# Side-chain replacements in a minibinder

The target is a nuclear transport factor 2 family protein from Pseudomonadota.

Target sequence: MDVTLDSIERETEAILAVERRRQHALIAVDLGALDALFAEDLVHVHSTGRVHDKTALLRHIERKRGFIAIERGALTIRIEGAFAVMTGPMRSLMREADGSTAWMPSFVTQVLRRDAHGWRFISFQLTVDREA

Starting minibinder: DAERFIALAREAIEAVKKYLKKGDYSDEERRFKVFMFRQRLDDFVDELADNPDKRDFIKRRFKRLLRAEFGNVDEEILRALDRFVKRVTQ

Here is the predicted structure of the unmutated complex.
């Protein structure tokens, strides 16, 4: 077995685990877990085009407590040195300002960077899938 | 106080739903437009709270975004937004 292939598989599983932890932390509003998963230079782009840095995003999550459930489909992960690009579908069940709930499907691009502590998110951007 | 804020959000959303029923929109288009309005309303509230010295600019920009999304902006929607602005800025 090629050692390089083994390393890619290991890092791919590590990235998938980080994404699962992000989902759980969003639903639980676990700000400590999210703080550990987000890089200090995170750029988060919301469905409206609004952009948050890490501090603003954490405050936003705490205030909104918006995620009830998150579903991902097949995720494609490309690893290039210390960076990874992850793409795939996402459906989120959200609490809305009017007290209602709604599903909206999207397709997401995420970028992660590996450092001494593991993989952390540096970019998140989605486009809403109006056809689903 | 939070309950009144939710009531104002519902009023604005219902005004949008009523407006969309008047138009020639598919059910998919209506659901998408309502979803996007909810997201934009959430951003609007945050921007007003974070920028109390720019509320008139933020309100004008939001109305402009609504006109781009819905075409003509119904007066019922505009009145609901005005009540929203007054509440958030108190």
């Amino acid at each position: 077995m090629d050692v390089t292939l083994d390393s890619i598989e290991r890092e791919t599983e590590a990235i998938l685990a980080v994404e699962r932890r992000r989902q759980h932390a969003l639903i639980a509003v676990d700000l400590g877990a999210l703080d550990a998963l987000f890089a200090e230079d995170l750029v988060h782009v919301h469905s409206t085009g609004r952009v948050h840095d890490k501090t603003a995003l954490l405050r936003h999550i705490e205030r909104k407590r918006g995620f009830i459930a998150i579903e991902r489909g097949a995720l494609t992960i490309r690893i290039e040195g210390a960076f990874a690009v992850m793409t795939g579908p996402m459906r989120s069940l959200m609490r809305e300002a009017d007290g209602s709930t709604a599903w909206m499907p999207s397709f997401v691009t995420q970028v992660l960077r590996r450092d001494a502590h593991g993989w952390r998110f540096i970019s998140f951007q989605l486009t809403v899938d109006r056809e689903a | 106080d939070a309950e009144r804020f939710i009531a104002l959000a519902r009023e604005a959303i219902e005004a949008v739903k009523k407006y969309l029923k008047k138009g020639d929109y598919s059910d998919e288009e209506r659901r998408f437009k309502v979803f996007m309005f909810r997201q934009r309303l959430d951003d609007f509230v945050d921007e007003l709270a974070d920028n109390p010295d720019k509320r008139d600019f933020i309100k004008r920009r939001f109305k402009r975004l609504l006109r781009a999304e819905f075409g003509n902006v119904d007066e019922e929607i505009l009145r609901a937004l005005d009540r929203f602005v007054k509440r958030v800025t108190q």

Every structure and outcome here is a model's prediction, not a laboratory measurement.

## E28K

Problem: E28K reverses a charge in binder helix 2. How does this variant compare with the starting design?

Solution: It ranks higher and becomes the incumbent, the best design so far. Glu28 lies against target Glu131, placing like charges together. Lys28 keeps the packing and hydrogen-bonds to the Glu131 backbone, so it probably trades repulsion for attraction.

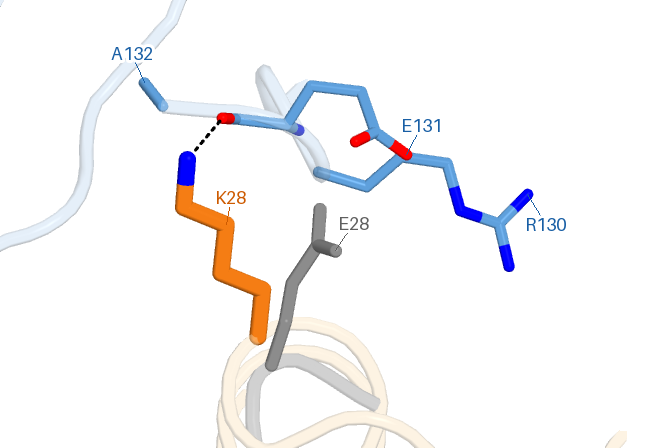
E28K beside target Arg130, Glu131 and Ala132, with the old side chain gray, the new one orange and target residues blue. In every panel, a dashed line is a polar contact in that particular model; the text goes by what most predictions agree on, which may be fewer bonds.

## M36E

Problem: What happens when M36E puts an acid in place of a helix 2 methionine?

Solution: Computed binding goes down, so Met36 stays. Methionine rests against target Thr48, whereas glutamate finds no lasting partner. Binder Asp46 also loses its salt bridge to target Lys64. This spot seems better suited to a nonpolar side chain.

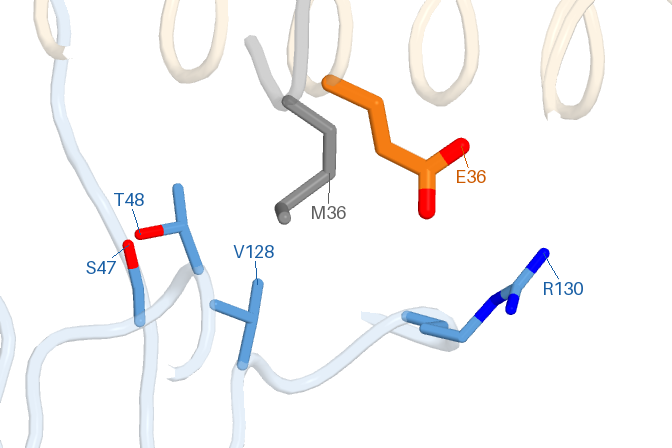
M36E with target Ser47, Thr48, Val128 and Arg130.

## D42S

Problem: D42S exchanges a helix 2 carboxylate for a small hydroxyl. Which does the model prefer?

Solution: Serine improves predicted binding and is carried forward. Asp42 forms a salt bridge with target Lys64, while Ser42 hydrogen-bonds to that lysine through both side chain and backbone. Binder Asp46 also gains packing against target Arg63. Together these apparently outweigh the lost charge pair.

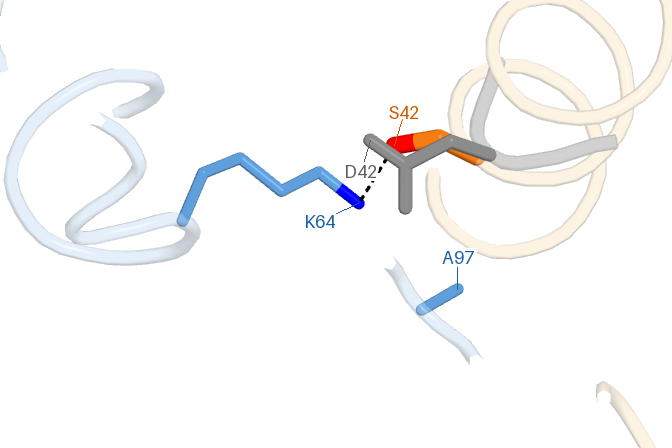
D42S near target Lys64 and Ala97.

## D50F

Problem: How does an aromatic ring fare in place of a helix 2 aspartate, in D50F?

Solution: The variant ranks lower and is dropped. Asp50 forms salt bridges with target Arg59 and Arg63. Phe50 lies against the same arginines but cannot balance their charge, the likely reason for the decline. Binder Asp46 also stops packing against Arg63.

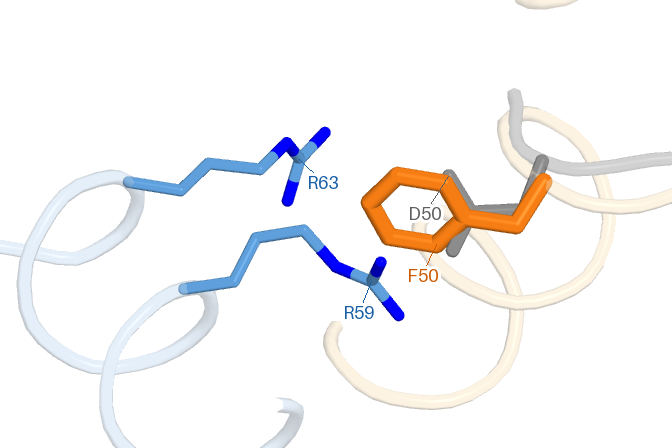
D50F with target Arg59 and Arg63.

## D46W

Problem: One turn earlier in the helix, D46W introduces tryptophan. What follows?

Solution: Predicted binding is reduced, and the incumbent stands. Asp46 makes salt bridges to target Arg50, Arg63 and Lys64, whereas Trp46 only leans on Arg63. Binder Ser42 loses its hydrogen bonds to Lys64 as well. This positive cluster appears to need a compact acid.

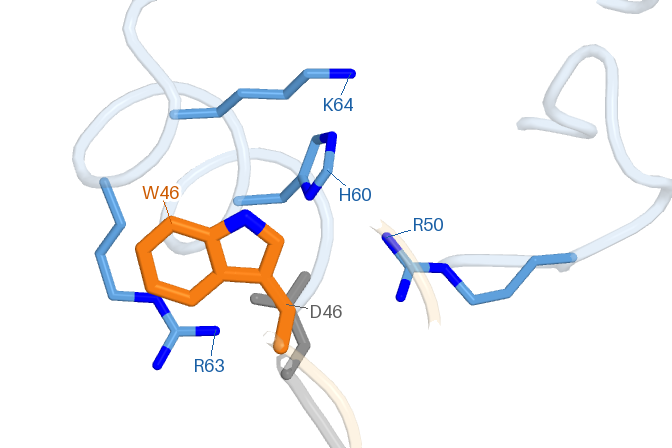
D46W among target Arg50, His60, Arg63 and Lys64.

## I6A

Problem: I6A shortens a nonpolar side chain in binder helix 1. Does it matter?

Solution: Predicted binding is essentially unchanged, and Ile6 is kept. Alanine still touches target Asp98, as isoleucine does, suggesting that the extra carbons add little.

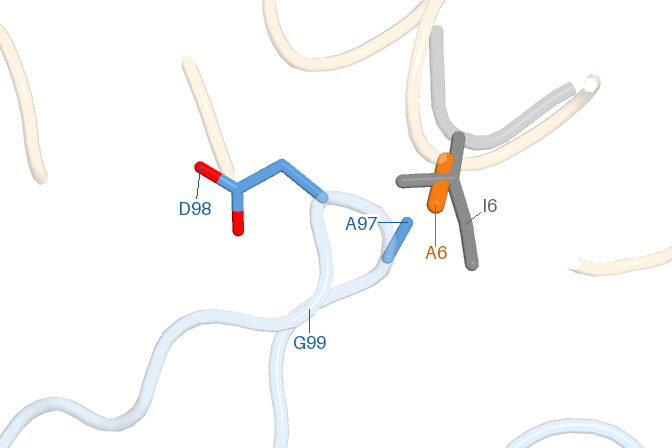
I6A beside target Ala97, Asp98 and Gly99.

## F35I

Problem: In helix 2, F35I swaps a flat ring for a branched side chain. Which way does the prediction move?

Solution: Computed binding goes up, giving a new incumbent. Ile35 keeps phenylalanine's contacts with target Met104 and Val128 and also reaches Pro105.

Nearby, binder Met36 meets target Val128, binder Arg31 hydrogen-bonds to the backbone of target Ala132, and binder Gln39 moves its hydrogen bond from target Glu96 to Ser47. Isoleucine may let the helix settle better against the target's strands.

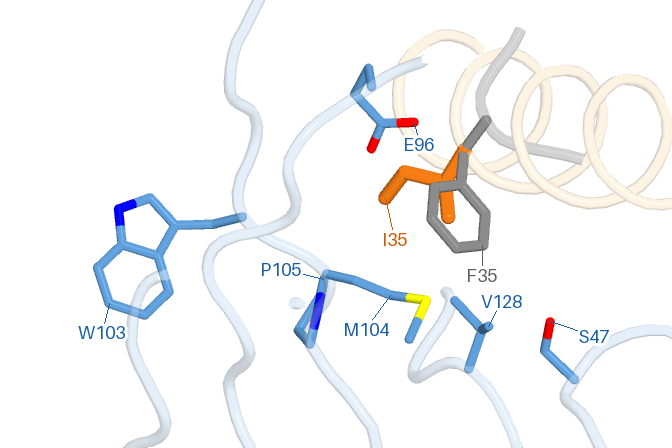
F35I with target Met104, Pro105, Val128 and their neighbors.

## F84L

Problem: What is the effect of F84L, a smaller hydrophobic residue in binder helix 4?

Solution: By the model, this variant is more likely to bind, and it becomes the incumbent. Neither Phe84 nor Leu84 is in consistent contact with the target. Binder Phe5 gains packing against target Ala97, which could reflect a shift within the binder, but the contacts offer no direct explanation.

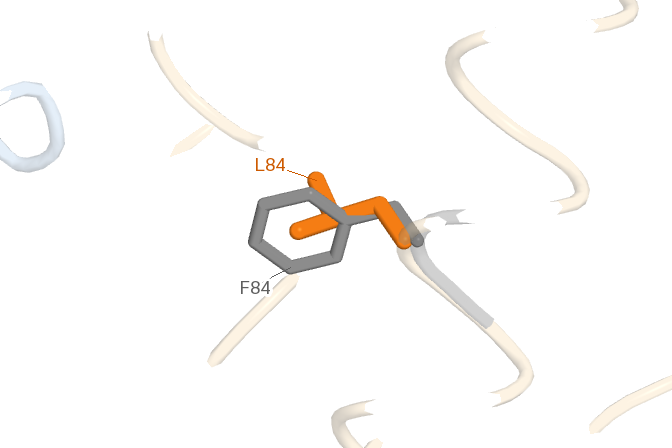
F84L, with no target residue near enough to be drawn.

## D43P

Problem: D43P places proline within helix 2. How does it rank?

Solution: It ranks far lower and is discarded. Asp43 hydrogen-bonds to target Thr48 and forms a salt bridge with target Arg50, while Pro43 retains only packing against Arg50. Binder Asp46 loses its own bridge to Arg50, and binder Ser42 loses its backbone hydrogen bond to target Lys64. Proline lacks an amide hydrogen, so it probably distorts the helix besides removing the acid.

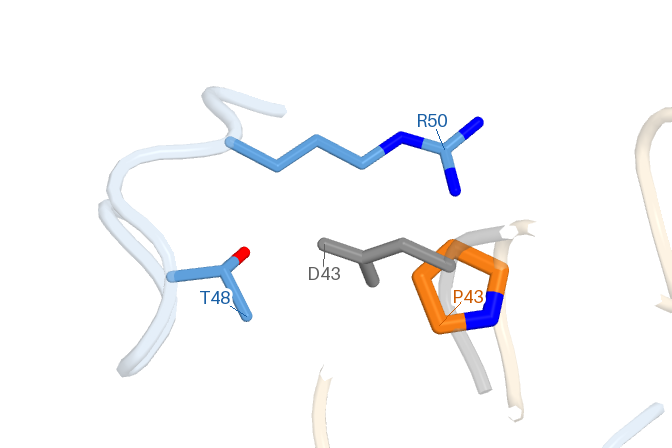
D43P next to target Thr48 and Arg50.

## A9P

Problem: What does proline do in helix 1, as A9P?

Solution: It reduces predicted binding, so Ala9 remains. Alanine sits against target Ala97 and Asp98, but proline touches only Ala97. Asp98 also loses its packing with binder Ile6 and its backbone hydrogen bond with binder Arg10. The helix seems to fit this target loop less well.

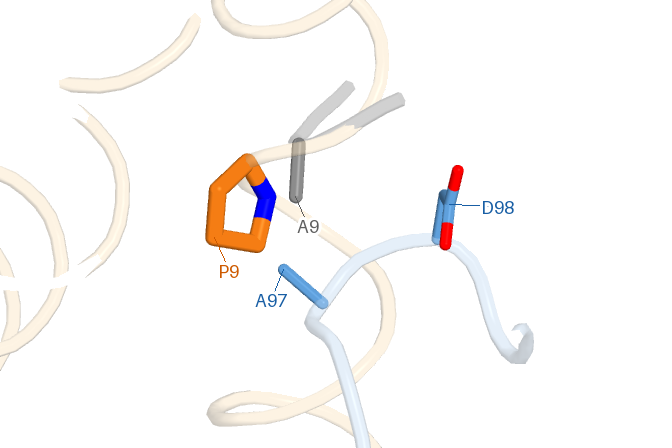
A9P beside target Ala97 and Asp98.

## D43S

Problem: D43S puts a small polar residue at binder position 43. Can it stand in for aspartate?

Solution: No, computed binding falls and Asp43 is retained. Ser43 only grazes target Arg50, with neither the salt bridge to it nor the hydrogen bond to target Thr48. A loss even without proline suggests that the carboxylate itself matters.

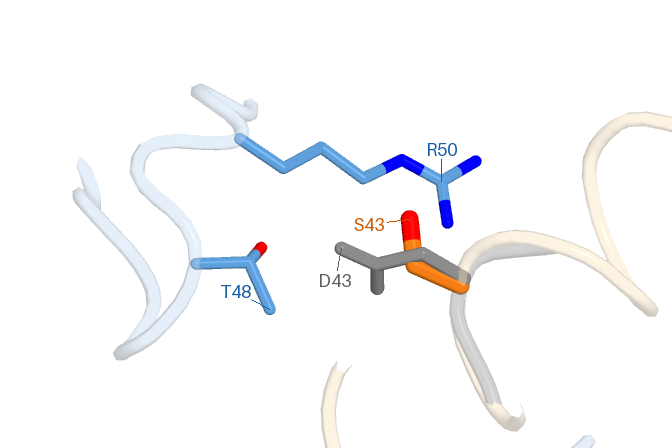
D43S with target Thr48 and Arg50.

## F32L

Problem: F32L makes an aromatic helix 2 residue aliphatic. What is the result?

Solution: The model finds this variant less likely to bind, and it is set aside. Leu32 contacts target Val128 and Arg130 as Phe32 does, but binder Lys28 loses its hydrogen bond to the backbone of target Glu131. The ring may help position this end of the target.

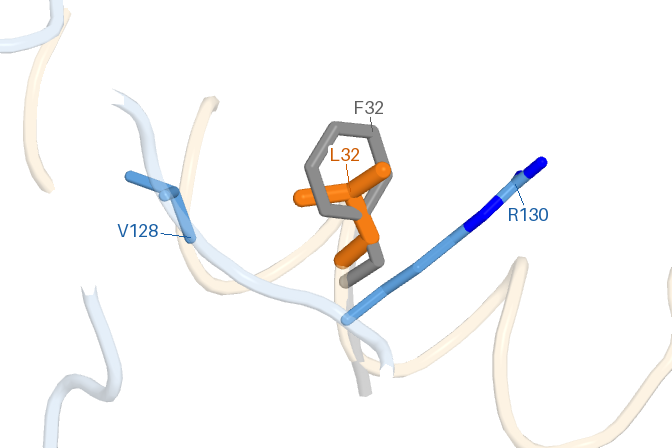
F32L near target Val128 and Arg130.

## F32Y

Problem: How does adding a hydroxyl to the same ring, in F32Y, affect the ranking?

Solution: The variant ranks about level with the incumbent, which stays. Tyrosine preserves the packing against target Val128 and Arg130, and its hydroxyl gains no evident partner.

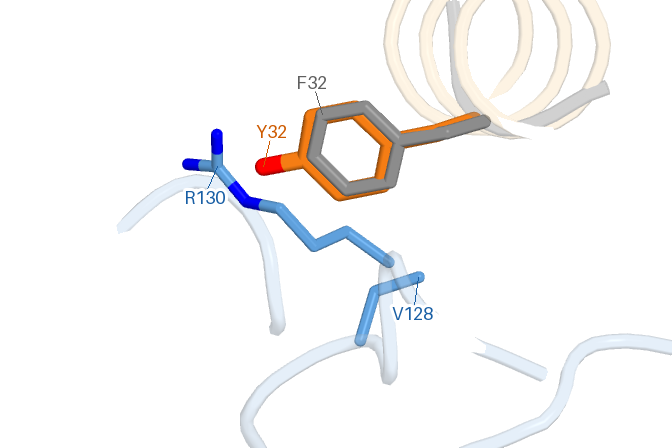
F32Y beside target Val128 and Arg130.

## A9S

Problem: A9S makes a small helix 1 residue polar. What changes?

Solution: Computed binding holds roughly steady, and Ala9 is kept. Serine fits against target Ala97 and Asp98 as alanine does. The trouble with A9P therefore probably lies in proline's ring and backbone constraints.

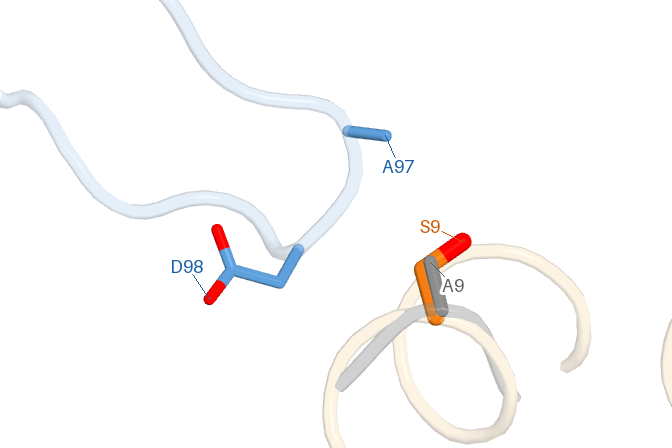
A9S with target Ala97 and Asp98.

## F32H

Problem: F32H gives binder position 32 a smaller, more polar ring. How does it compare?

Solution: Predicted binding is about the same, so Phe32 stays. Histidine also lies against target Val128 and Arg130. Since tyrosine and histidine are tolerated while leucine ranks lower, a flat ring seems to count for more than hydrophobicity.

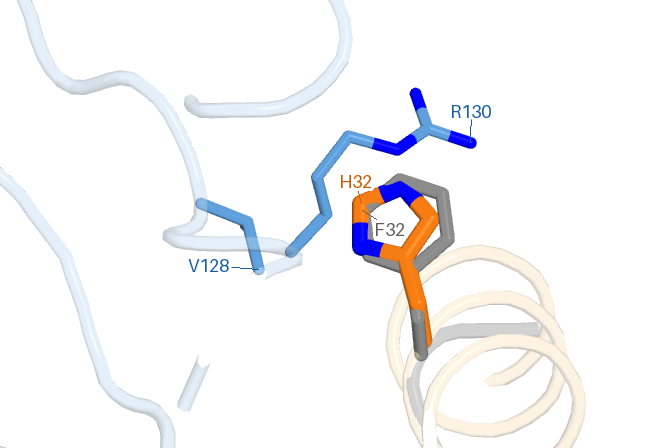
F32H next to target Val128 and Arg130.

## R38K

Problem: In helix 2, R38K exchanges one positive side chain for another. Does the ranking shift?

Solution: It hardly moves, and Arg38 remains. Both residues pack against target Glu96, but lysine lacks arginine's salt bridge to target Asp98 and hydrogen bond to target Ser100. The contacts do not explain why these losses cost so little.

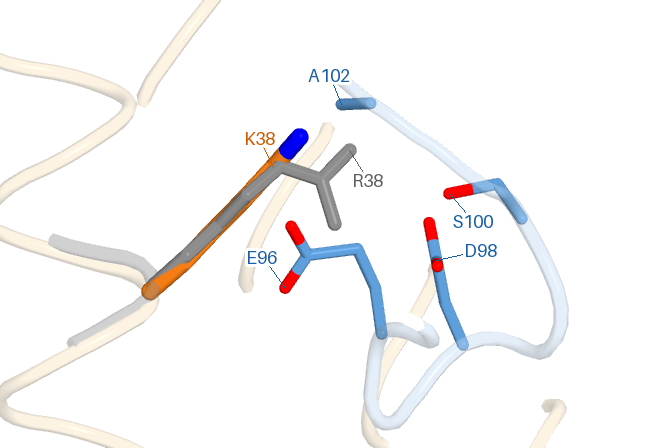
R38K among target Glu96, Asp98, Ser100 and Ala102.

## D43G

Problem: What happens when D43G removes this helix 2 side chain altogether?

Solution: The variant ranks lower and is not kept. Gly43 merely brushes target Arg50, giving up the salt bridge and the hydrogen bond to target Thr48. Glycine may also loosen the helix, but the missing carboxylate is common to every replacement tried here.

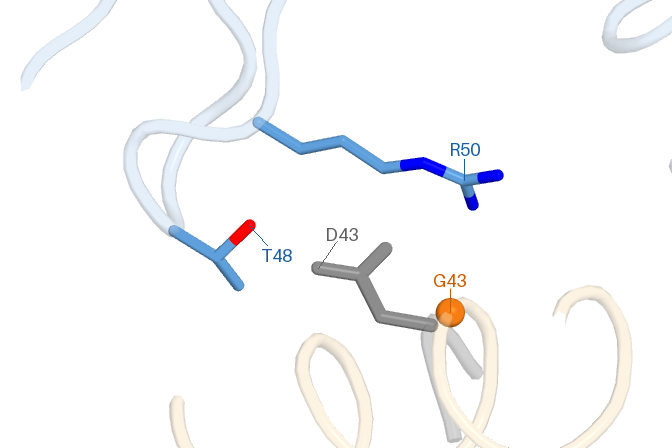
D43G near target Thr48 and Arg50.

## The final design

The overall best design carries E28K/F35I/D42S/F84L. It ranks far higher than the start, and its interface is predicted with confidence.

Final sequence: DAERFIALAREAIEAVKKYLKKGDYSDKERRFKVIMFRQRLSDFVDELADNPDKRDFIKRRFKRLLRAEFGNVDEEILRALDRLVKRVTQ

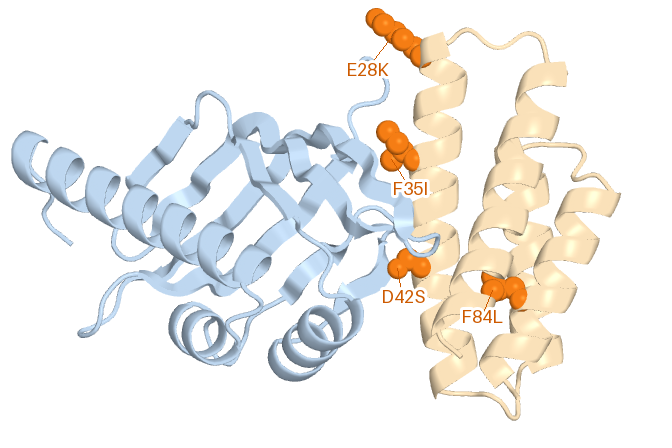
The final complex, with the target pale blue, the binder pale orange and the side chains of E28K/F35I/D42S/F84L as orange spheres.

## What this target wants from a binder

Binder helix 2 carries most of the interface. The predictions favor aspartates at 43, 46 and 50, facing the positive patch of target Arg50, Arg59, Arg63 and Lys64. Acid is not preferred everywhere: serine ranks higher at 42, beside target Lys64, as does lysine at 28, beside target Glu131.

Around target Val128, the model favors an aromatic ring at binder position 32, isoleucine over phenylalanine at 35, and methionine over glutamate at 36. Helix 1 covers target Ala97 and Asp98, and tolerates alanine at 6 or serine at 9. Position 38 accepts arginine or lysine, and leucine is favored at 84, away from the interface.

The predictions argue against proline at binder positions 9 and especially 43, against trading Asp46 or Asp50 for bulky rings, and against shrinking Asp43.